Mutating a minibinder against phosphoglycerate mutase

The target is phosphoglycerate mutase from Steroidobacteraceae.

Target sequence: MEFFLIRHTAPAVVKGVCYGQTDVALAASAERDIQVALAPLPKFDRVYSSPAQRCLRLASALAQRDRSPLVLAPELQELNFGEWEQLPWAQIPREHSDPWAADTWNLAPPGGETEQALWTRVATWYRTASSTPASRCAVVAHGGSLRVLRCLILGRPVEDRWSWTLNWGEHARFEPV

Starting binder sequence: VADVYDQLADLARNRNIRRFILWFLKPADDDEDAYSLEIEVRNGDGYSTITVEGSDLEKVLDRARQELRKR

Predicted complex (target, then binder):
């Protein structure tokens, strides 16, 4: 089974602002960005998407192109940053953000979730998805959740999630084992 | 269409929905589109399934919302 990890295209965001699970719209260039992202992608027999609108636009276009099932996966949402969402990172007191940044596995933003919680929900989804019959799956999601998913597919340790990322609209192909 | 995708995202935030699957029932080069939306909805201790089909995705979503309100 092949997994194509696909990061959503550019959102309508302000540089330096924390978004997490805030359901931000896509940039004005979205239609073009989606066509550019789709062009190099092969045909899929199943498309999974985070429920965020920034993921659903690309995922829906892909599922329609391939006439493949579009499956919503709430487990693939970005990290919940809680009360820090929609704040400029510069406005978050370093007294709070520095300890969190040093131990994101055990510490959560206020009202948010830990990286361990993110790992756990993506792992739960992956157990189901990896046991579902398909030859080639698309997984449209976010920077944080895709780092976790790559580690799960490849059997890599938790700390390796920081060694890799995708830019907006990029994809990477992985196979288990 | 952006409004349709916003409606899908809205539907996905409903906490009574465990998951949904949108099927495309006809090839893209056919004269007629057809969609099937399957929703697993919490019903007491378990789940029940709503299935809504049609040729207009926006109307499929509207009918899905009507079915969810009956529950």
């Amino acid at each position: 089974m092949e997994f194509f990890l696909i990061r959503h295209t550019a959102p309508a965001v302000v540089k330096g602002v924390c978004y997490g699970q805030t359901d931000v719209a896509l940039a004005a260039s979205a239609e073009r960005d989606i066509q550019v992202a789709l062009a190099p992608l092969p045909k899929f027999d199943r498309v999974y998407s985070s429920p965020a609108q920034r993921c659903l636009r690309l995922a829906s276009a892909l599922a329609q192109r391939d006439r493949s099932p579009l499956v919503l996966a709430p487990e693939l949402q970005e990290l919940n940053f809680g009360e820090w969402e929609q704040l400029p990172w510069a406005q978050i007191p370093r007294e709070h953000s520095d300890p969190w940044a040093a131990d994101t596995w055990n510490l959560a933003p206020p009202g948010g979730e830990t990286e361990q919680a993110l790992w756990t929900r993506v792992a739960t989804w992956y157990r189901t998805a990896s046991s579902t019959p398909a030859s080639r799956c698309a997984v449209v999601a976010h920077g944080g959740s895709l780092r976790v998913l790559r580690c799960l597919i490849l059997g890599r340790p938790v700390e390796d999630r920081w060694s890799w990322t995708l830019n907006w609209g990029e994809h990477a192909r992985f196979e288990p084992v | 269409v952006a409004d349709v995708y916003d409606q899908l995202a809205d539907l996905a935030r409903n906490r009574n929905i465990r998951r949904f699957i949108l099927w495309f029932l006809k090839p893209a080069d056919d004269d007629e589109d057809a969609y099937s939306l399957e929703i697993e909805v919490r019903n007491g201790d378990g789940y029940s399934t709503i299935t809504v089909e049609g040729s207009d995705l926006e109307k499929v979503l509207d009918r899905a919302r009507q079915e969810l309100r009956k529950r």

Nothing here is measured: the structures are computed, and each effect on binding is a prediction drawn from the modelled interface.

Problem: What does Asp3→Thr do in the binder's first helix?

Solution: Predicted binding is essentially unchanged. Neither residue keeps a steady contact with the target, so the lost charge seems to matter little. The starting design remains the current lead.

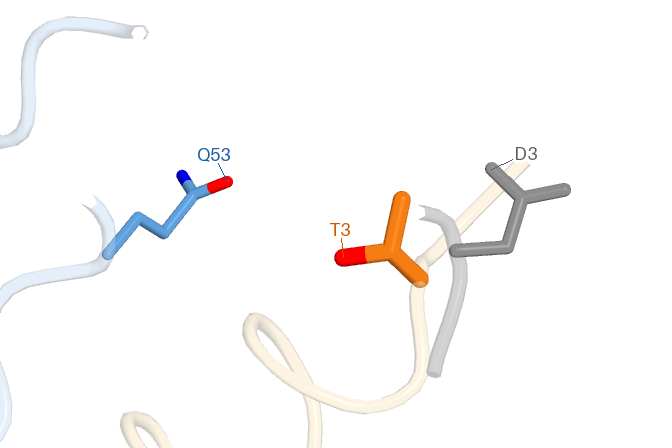
Asp3→Thr near target Gln53, with the old side chain gray, the new one orange and target residues blue. The close-ups each come from a single predicted structure, whose polar contacts are dashed; some don't hold up in repeat predictions, and the text doesn't count them.

Problem: How does Leu22→Val fare in the binder's first strand?

Solution: The calculation finds little difference, and the mutation is not kept. Valine preserves both the backbone hydrogen bond and the packing with target Leu70, so a smaller hydrophobic residue appears sufficient. Binder Arg13 gains a hydrogen bond to target Gln77 without evident benefit.

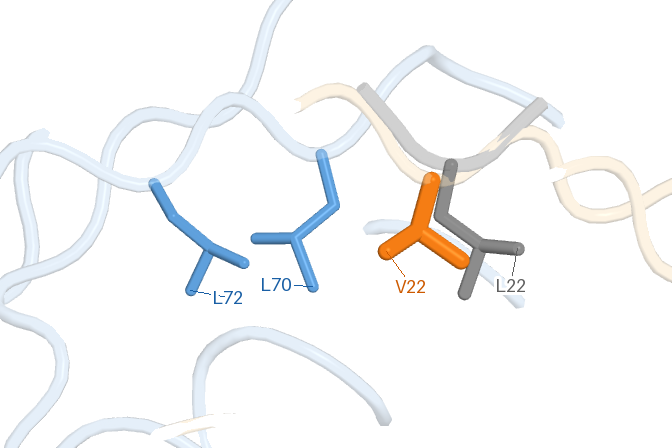
Leu22→Val with target Leu70 and Leu72.

Problem: What follows from Leu8→Ile + Ala9→Ser + Ile21→Lys + Ala28→Val?

Solution: Predicted binding is reduced, and the binder cannot be placed reliably. Of these binder residues, only Ile21 had a substantial contact, against target Val71. Putting a charge on that hydrophobic spot is a plausible cause, though no trial isolates it.

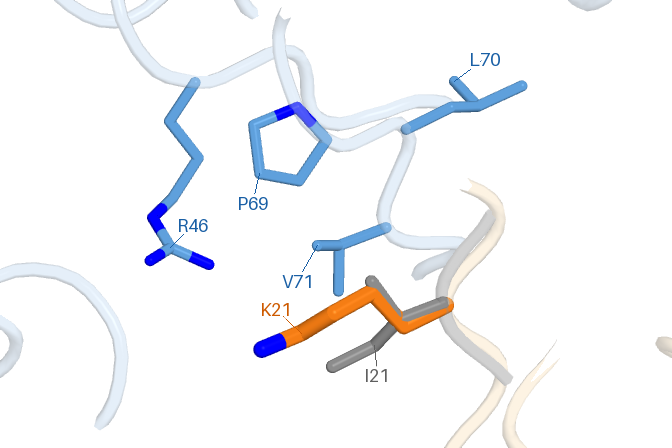
Ile21→Lys with target Arg46, Pro69, Leu70 and Val71.

Problem: What happens with Ala28→Glu in a binder loop?

Solution: Predicted binding stays about level. Neither side chain engages the target steadily, which probably explains why the charge is tolerated. The current lead stays.

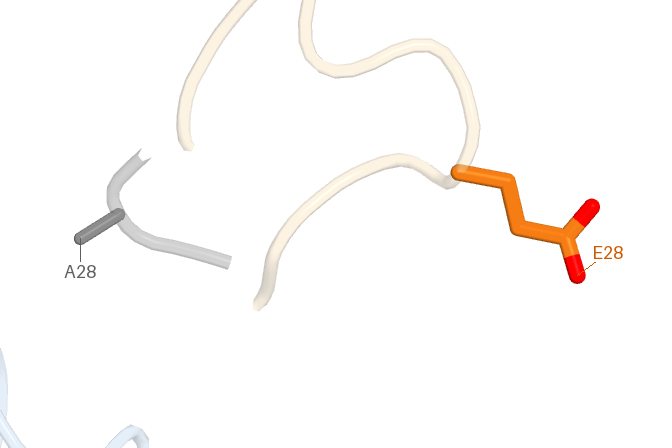
Ala28→Glu, with the old binder laid onto the new pose and no target residue close enough to draw.

Problem: How does the binder respond to Ala12→Glu + Leu22→Phe?

Solution: The pair is strongly disfavored by the calculation, which finds no dependable binding position. Binder Ala12 rested against target Pro51 and Leu72, and binder Leu22 against target Leu70. Both hydrophobic sites receive larger side chains, one of them charged, and this trial cannot separate their effects.

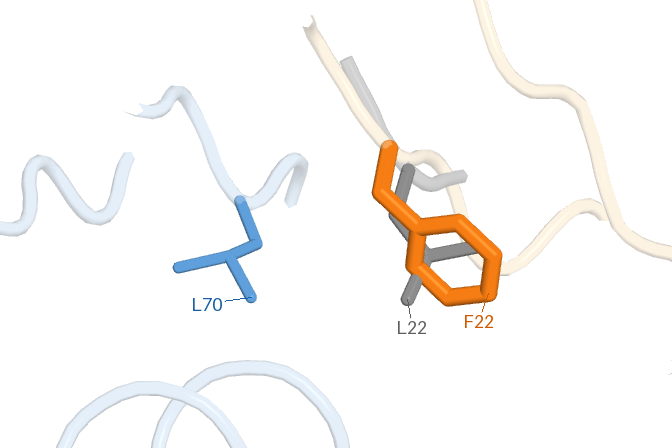
Leu22→Phe with target Leu70.

Problem: What does Leu8→Gly + Arg13→Met do in the first helix?

Solution: Predicted binding is greatly reduced, leaving the placement uncertain. Methionine cannot replace the salt bridge from binder Arg13 to target Asp23. Binder Leu8 only grazed the target, but glycine tends to destabilize helices, so either mutation could be responsible.

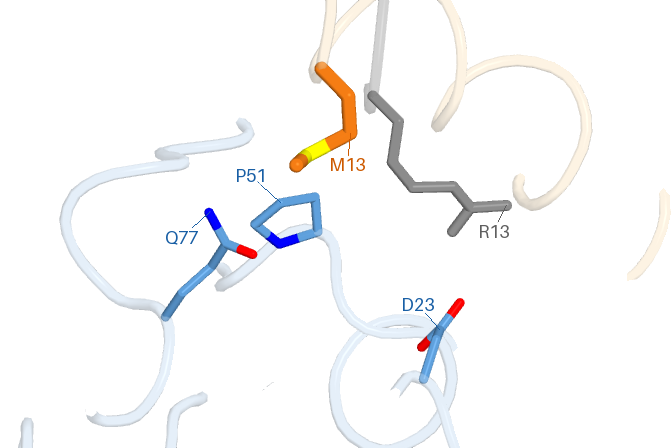
Arg13→Met with target Asp23, Pro51 and Gln77.

Problem: What is the effect of Leu22→Arg in the first strand?

Solution: Predicted binding falls sharply, and no convincing complex emerges. Leucine lay against target Leu70 while their backbones hydrogen-bonded. Since valine is tolerated, the likely problem is a long, charged side chain in a hydrophobic site.

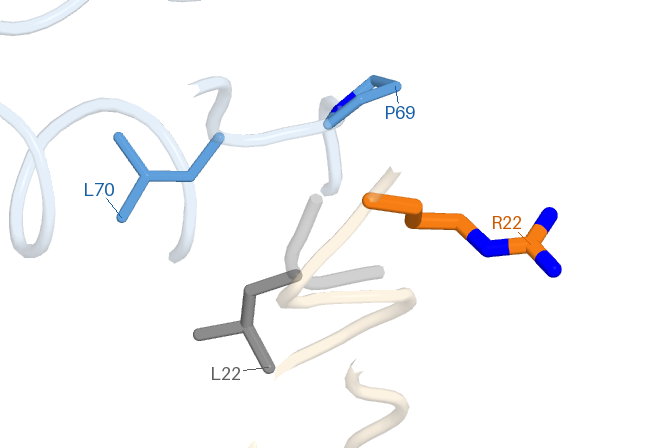
Leu22→Arg with target Pro69 and Leu70, the variant laid onto the earlier design's pose.

Problem: How does Ala12→Glu + Phe24→Trp fare across the first helix and strand?

Solution: Predicted binding is improved, and this becomes the current lead. Binder Trp24 keeps phenylalanine's contacts with target Ala63, Gln64 and Arg67 and also reaches Ser68. Binder Glu12 trades target Pro51 and Leu72 for Leu56 and sits near the like-charged Asp23. The larger ring may outweigh that repulsion, but its effect is not isolated.

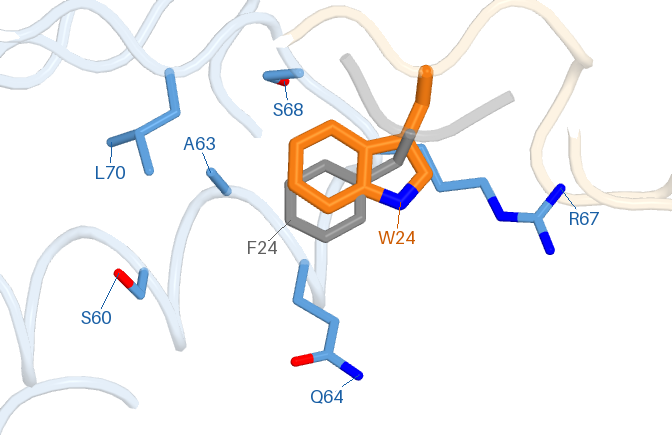
Phe24→Trp with target Ser60, Ala63, Gln64, Arg67, Ser68 and Leu70.

Problem: What comes of Tyr5→Asp + Arg18→Gln + Trp24→Phe + Ala28→Pro?

Solution: Predicted binding is much reduced, with no reliable placement. Binder Tyr5 hydrogen-bonded to target Gln53 and lay across Gln53, Leu56 and Arg57, a surface that short, charged aspartate would cover poorly. That is the likeliest cause, since phenylalanine already served at binder position 24, and positions 18 and 28 only brushed the target.

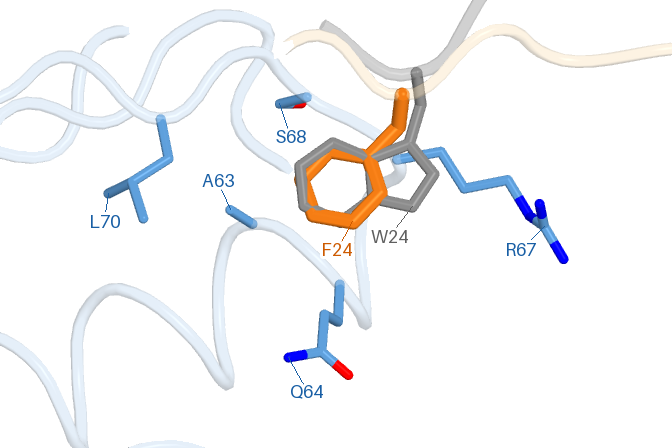
Trp24→Phe with target Ala63, Gln64, Arg67, Ser68 and Leu70.

Problem: What comes of Ala9→Arg + Trp23→His + Trp24→Phe + Asn43→Asp?

Solution: The set is favored by the calculation and becomes the current lead. Binder His23 still meets target Pro69, and binder Phe24 retains tryptophan's contacts. Binder positions 9 and 43 have no steady contact before or after.

Elsewhere, binder Val4 and Leu8 settle against target Ser60 and Leu56, respectively. Binder Glu12 no longer crowds target Asp23, although binder Arg19 loses a salt bridge to target Glu75. A better-seated helix may explain the gain, but no single mutation can be credited.

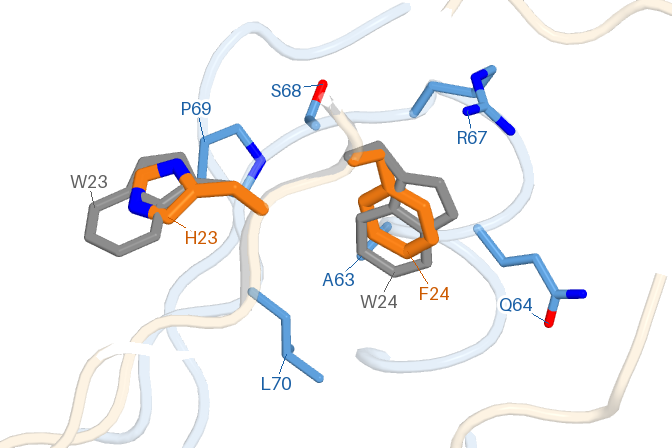
Trp24→Phe and Trp23→His with target Ala63, Gln64, Arg67, Ser68, Pro69 and Leu70.

Problem: What does Phe20→Leu do in the first strand?

Solution: Predicted binding is reduced, so phenylalanine stays. Leucine keeps the backbone hydrogen bond and packing with target Leu72, but the smaller side chain seems to let the helix shift. Binder Ala2 and Val4 lose target Gln64, Val4 also leaves target Ser60, and binder Asp6 nears the like-charged target Asp23. New contacts by binder Tyr5 and Arg9 apparently do not compensate.

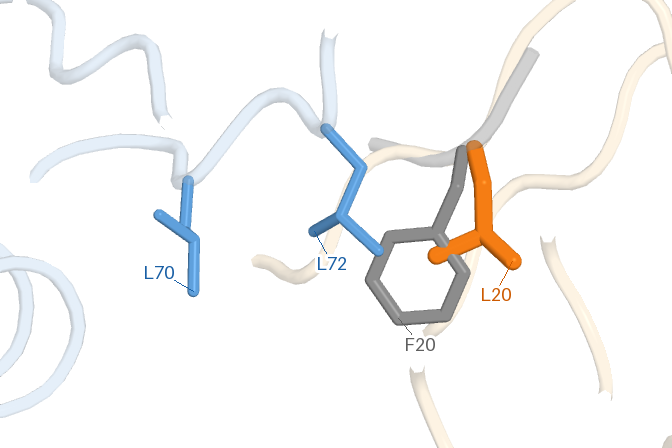
Phe20→Leu with target Leu70 and Leu72.

Problem: How does Val1→Ala + Phe24→Leu + Leu25→Ala + Asp33→Lys fare?

Solution: The calculation strongly disfavors it and cannot settle on a bound arrangement. Binder Val1 and Leu25 made only glancing contacts. Binder position 24, however, loses the ring that met target Ala63, Gln64, Arg67 and Ser68, and lysine replaces the aspartate salt-bridged to that same arginine. Lost packing and charge repulsion could both contribute.

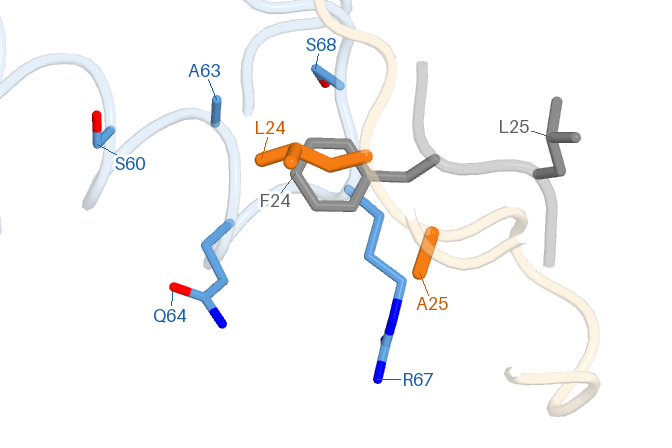
Phe24→Leu and Leu25→Ala with target Ser60, Ala63, Gln64, Arg67 and Ser68.

Problem: What happens with Tyr5→Asp + Arg65→Gln, one in each binder helix?

Solution: Predicted binding drops steeply, and the binder's position is uncertain. Binder Arg65 had no steady target contact, whereas Tyr5 covered target Gln53, Leu56 and Arg57. Both trials containing Asp5 fare badly, pointing to the missing ring.

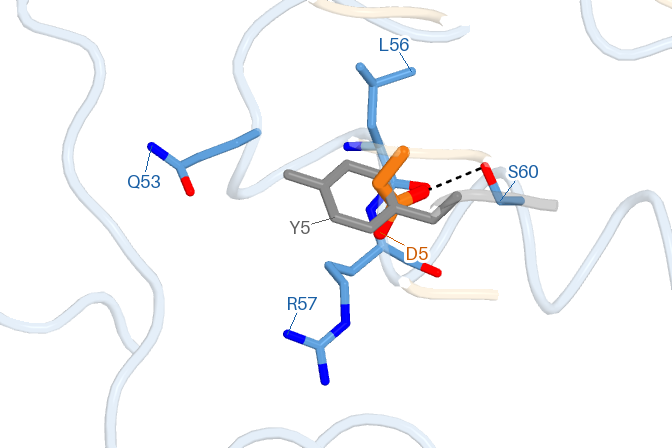
Tyr5→Asp with target Gln53, Leu56, Arg57 and Ser60.

Problem: What does Tyr5→His + Leu8→Ile do in the first helix?

Solution: Predicted binding is greatly reduced. Binder His5 keeps target Leu56 and Arg57 but no longer reaches Gln53, while binder Ile8 touches target Leu56 as leucine did. Binder Ala2 and Val4 lose target Gln64. Binder Arg9 gains a salt bridge to target Asp23, and binder Glu12 moves from target Leu56 toward Pro51. The smaller ring, or isoleucine's weaker preference for helices, may unseat this helix.

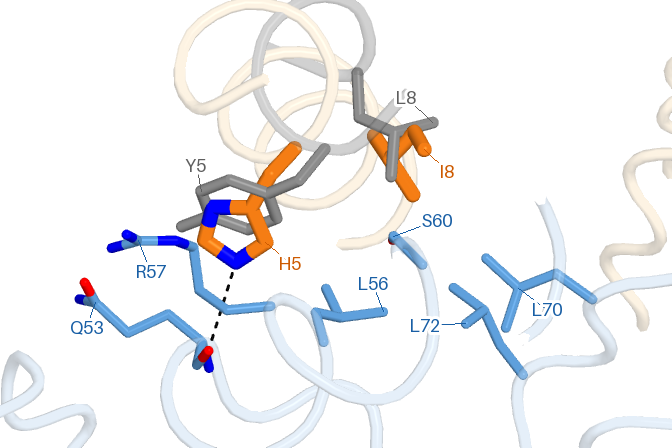
Tyr5→His and Leu8→Ile with target Gln53, Leu56, Arg57, Ser60, Leu70 and Leu72.

Problem: What is the effect of Glu12→Ala in the first helix?

Solution: Predicted binding is greatly improved, making this the current lead. Glutamate lay against target Leu56 and Leu72, whereas alanine nestles against Pro51 and Leu72. Binder Tyr5 regains its hydrogen bond to target Gln53, although binder Ala2 loses its bond to target Gln64 and binder Leu8 loosens from target Leu56. A small, uncharged residue appears to suit this hydrophobic spot near the acidic target Asp23, suggesting that Glu12 was earlier carried along despite a cost.

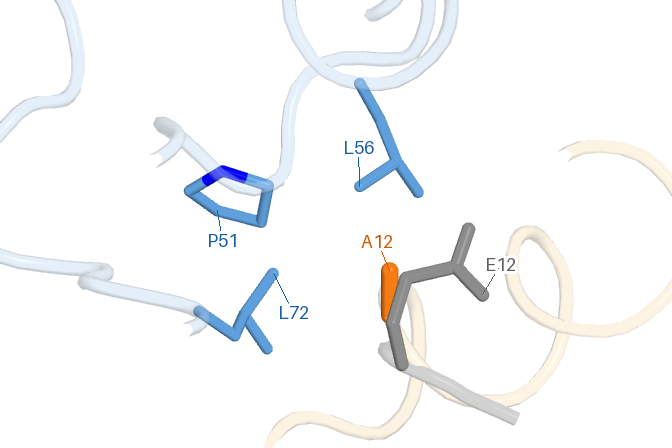
Glu12→Ala with target Pro51, Leu56 and Leu72.

Problem: What follows from Ala2→Leu + Val4→Ile + Arg18→Glu + Leu22→Phe?

Solution: The set is disfavored by the calculation. Binder Ile4 keeps target Ser60 but loses Gln64, binder Phe22 retains the backbone bond to target Leu70, and binder position 18 remains peripheral. Binder Leu2 gains a backbone hydrogen bond to target Gln64, and binder Arg19 a salt bridge to target Glu75, so the contacts do not readily explain the decline.

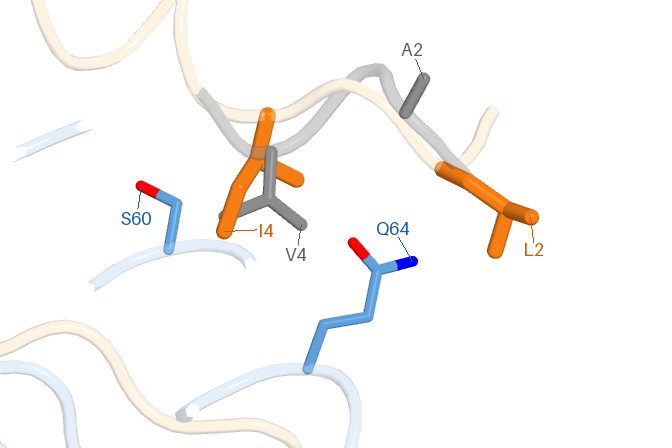
Val4→Ile and Ala2→Leu with target Ser60 and Gln64.

Problem: How does the binder respond to Val4→Pro + Asn16→Leu?

Solution: Predicted binding is much reduced. Proline gives up valine's contacts with target Ser60 and Gln64, and neighboring binder Tyr5 loses its hold on target Gln53. Binder loop position 16 has no steady contact either way, so distortion of the helix by proline is the likelier explanation.

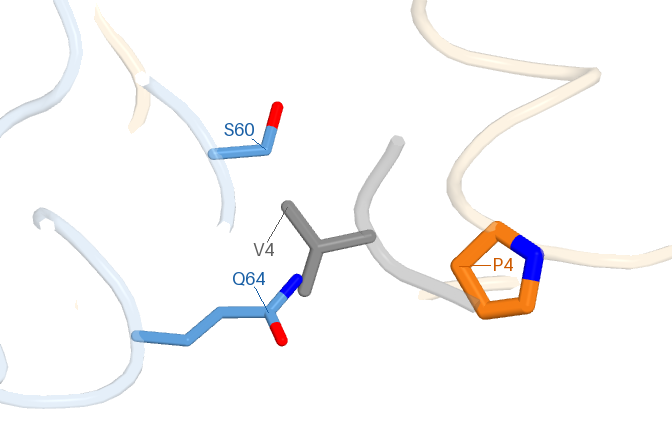
Val4→Pro with target Ser60 and Gln64.

Problem: What does Leu8→Phe + Phe20→Tyr do across the first helix and strand?

Solution: The calculation strongly disfavors the pair. Binder Phe8 presses against target Leu70, which leucine only skimmed, and binder Tyr20 keeps the backbone bond and packing with target Leu72. Binder Val4 loses target Gln64. Crowding or a buried hydroxyl may contribute, but these modest contact changes do not explain so large a drop.

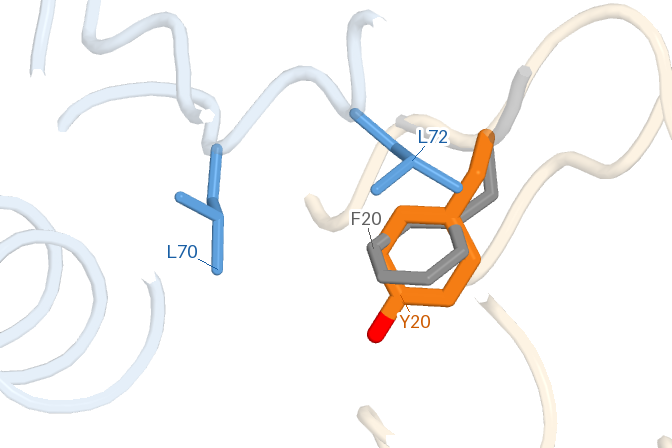
Phe20→Tyr with target Leu70 and Leu72.

The best design overall is the current lead produced by Glu12→Ala. It differs from the start by Ala9→Arg + Trp23→His + Asn43→Asp, with greatly improved predicted binding and a confidently modelled interface.

Final binder sequence: VADVYDQLRDLARNRNIRRFILHFLKPADDDEDAYSLEIEVRDGDGYSTITVEGSDLEKVLDRARQELRKR

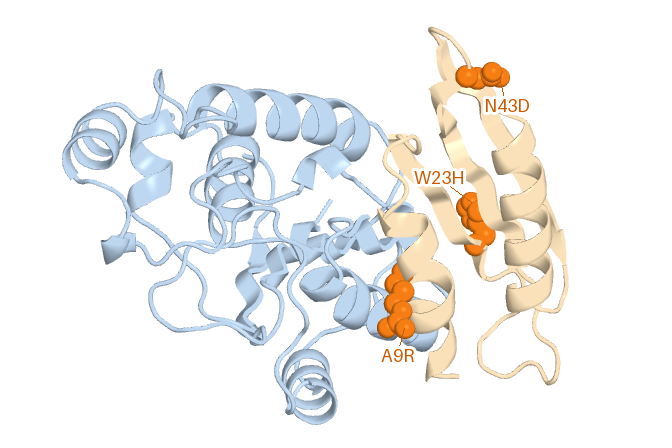
The final complex, with the target pale blue, the binder pale orange and side chains that differ from the start as orange spheres.

The predictions favor a binder strand whose backbone pairs with target Leu70 and Leu72. Along it, they favor Phe20 against target Leu72, hydrophobic Ile21 against target Val71, leucine or valine at binder position 22, a ring at 23 over target Pro69, and phenylalanine or tryptophan at 24 against target Ala63, Gln64, Arg67 and Ser68.

In the binder's helix, they favor Val4 against target Ser60 and Gln64, Tyr5 across target Gln53, Leu56 and Arg57, and small Ala12 against target Pro51 and Leu72. Binder Arg13 and Asp33 supply complementary charges for target Asp23 and Arg67.

Single mutations argue against Glu12, Leu20 and Arg22 in the binder. Less directly, combined mutations argue against shrinking Tyr5, replacing Leu8, putting proline or glycine in the first helix, and removing either salt bridge.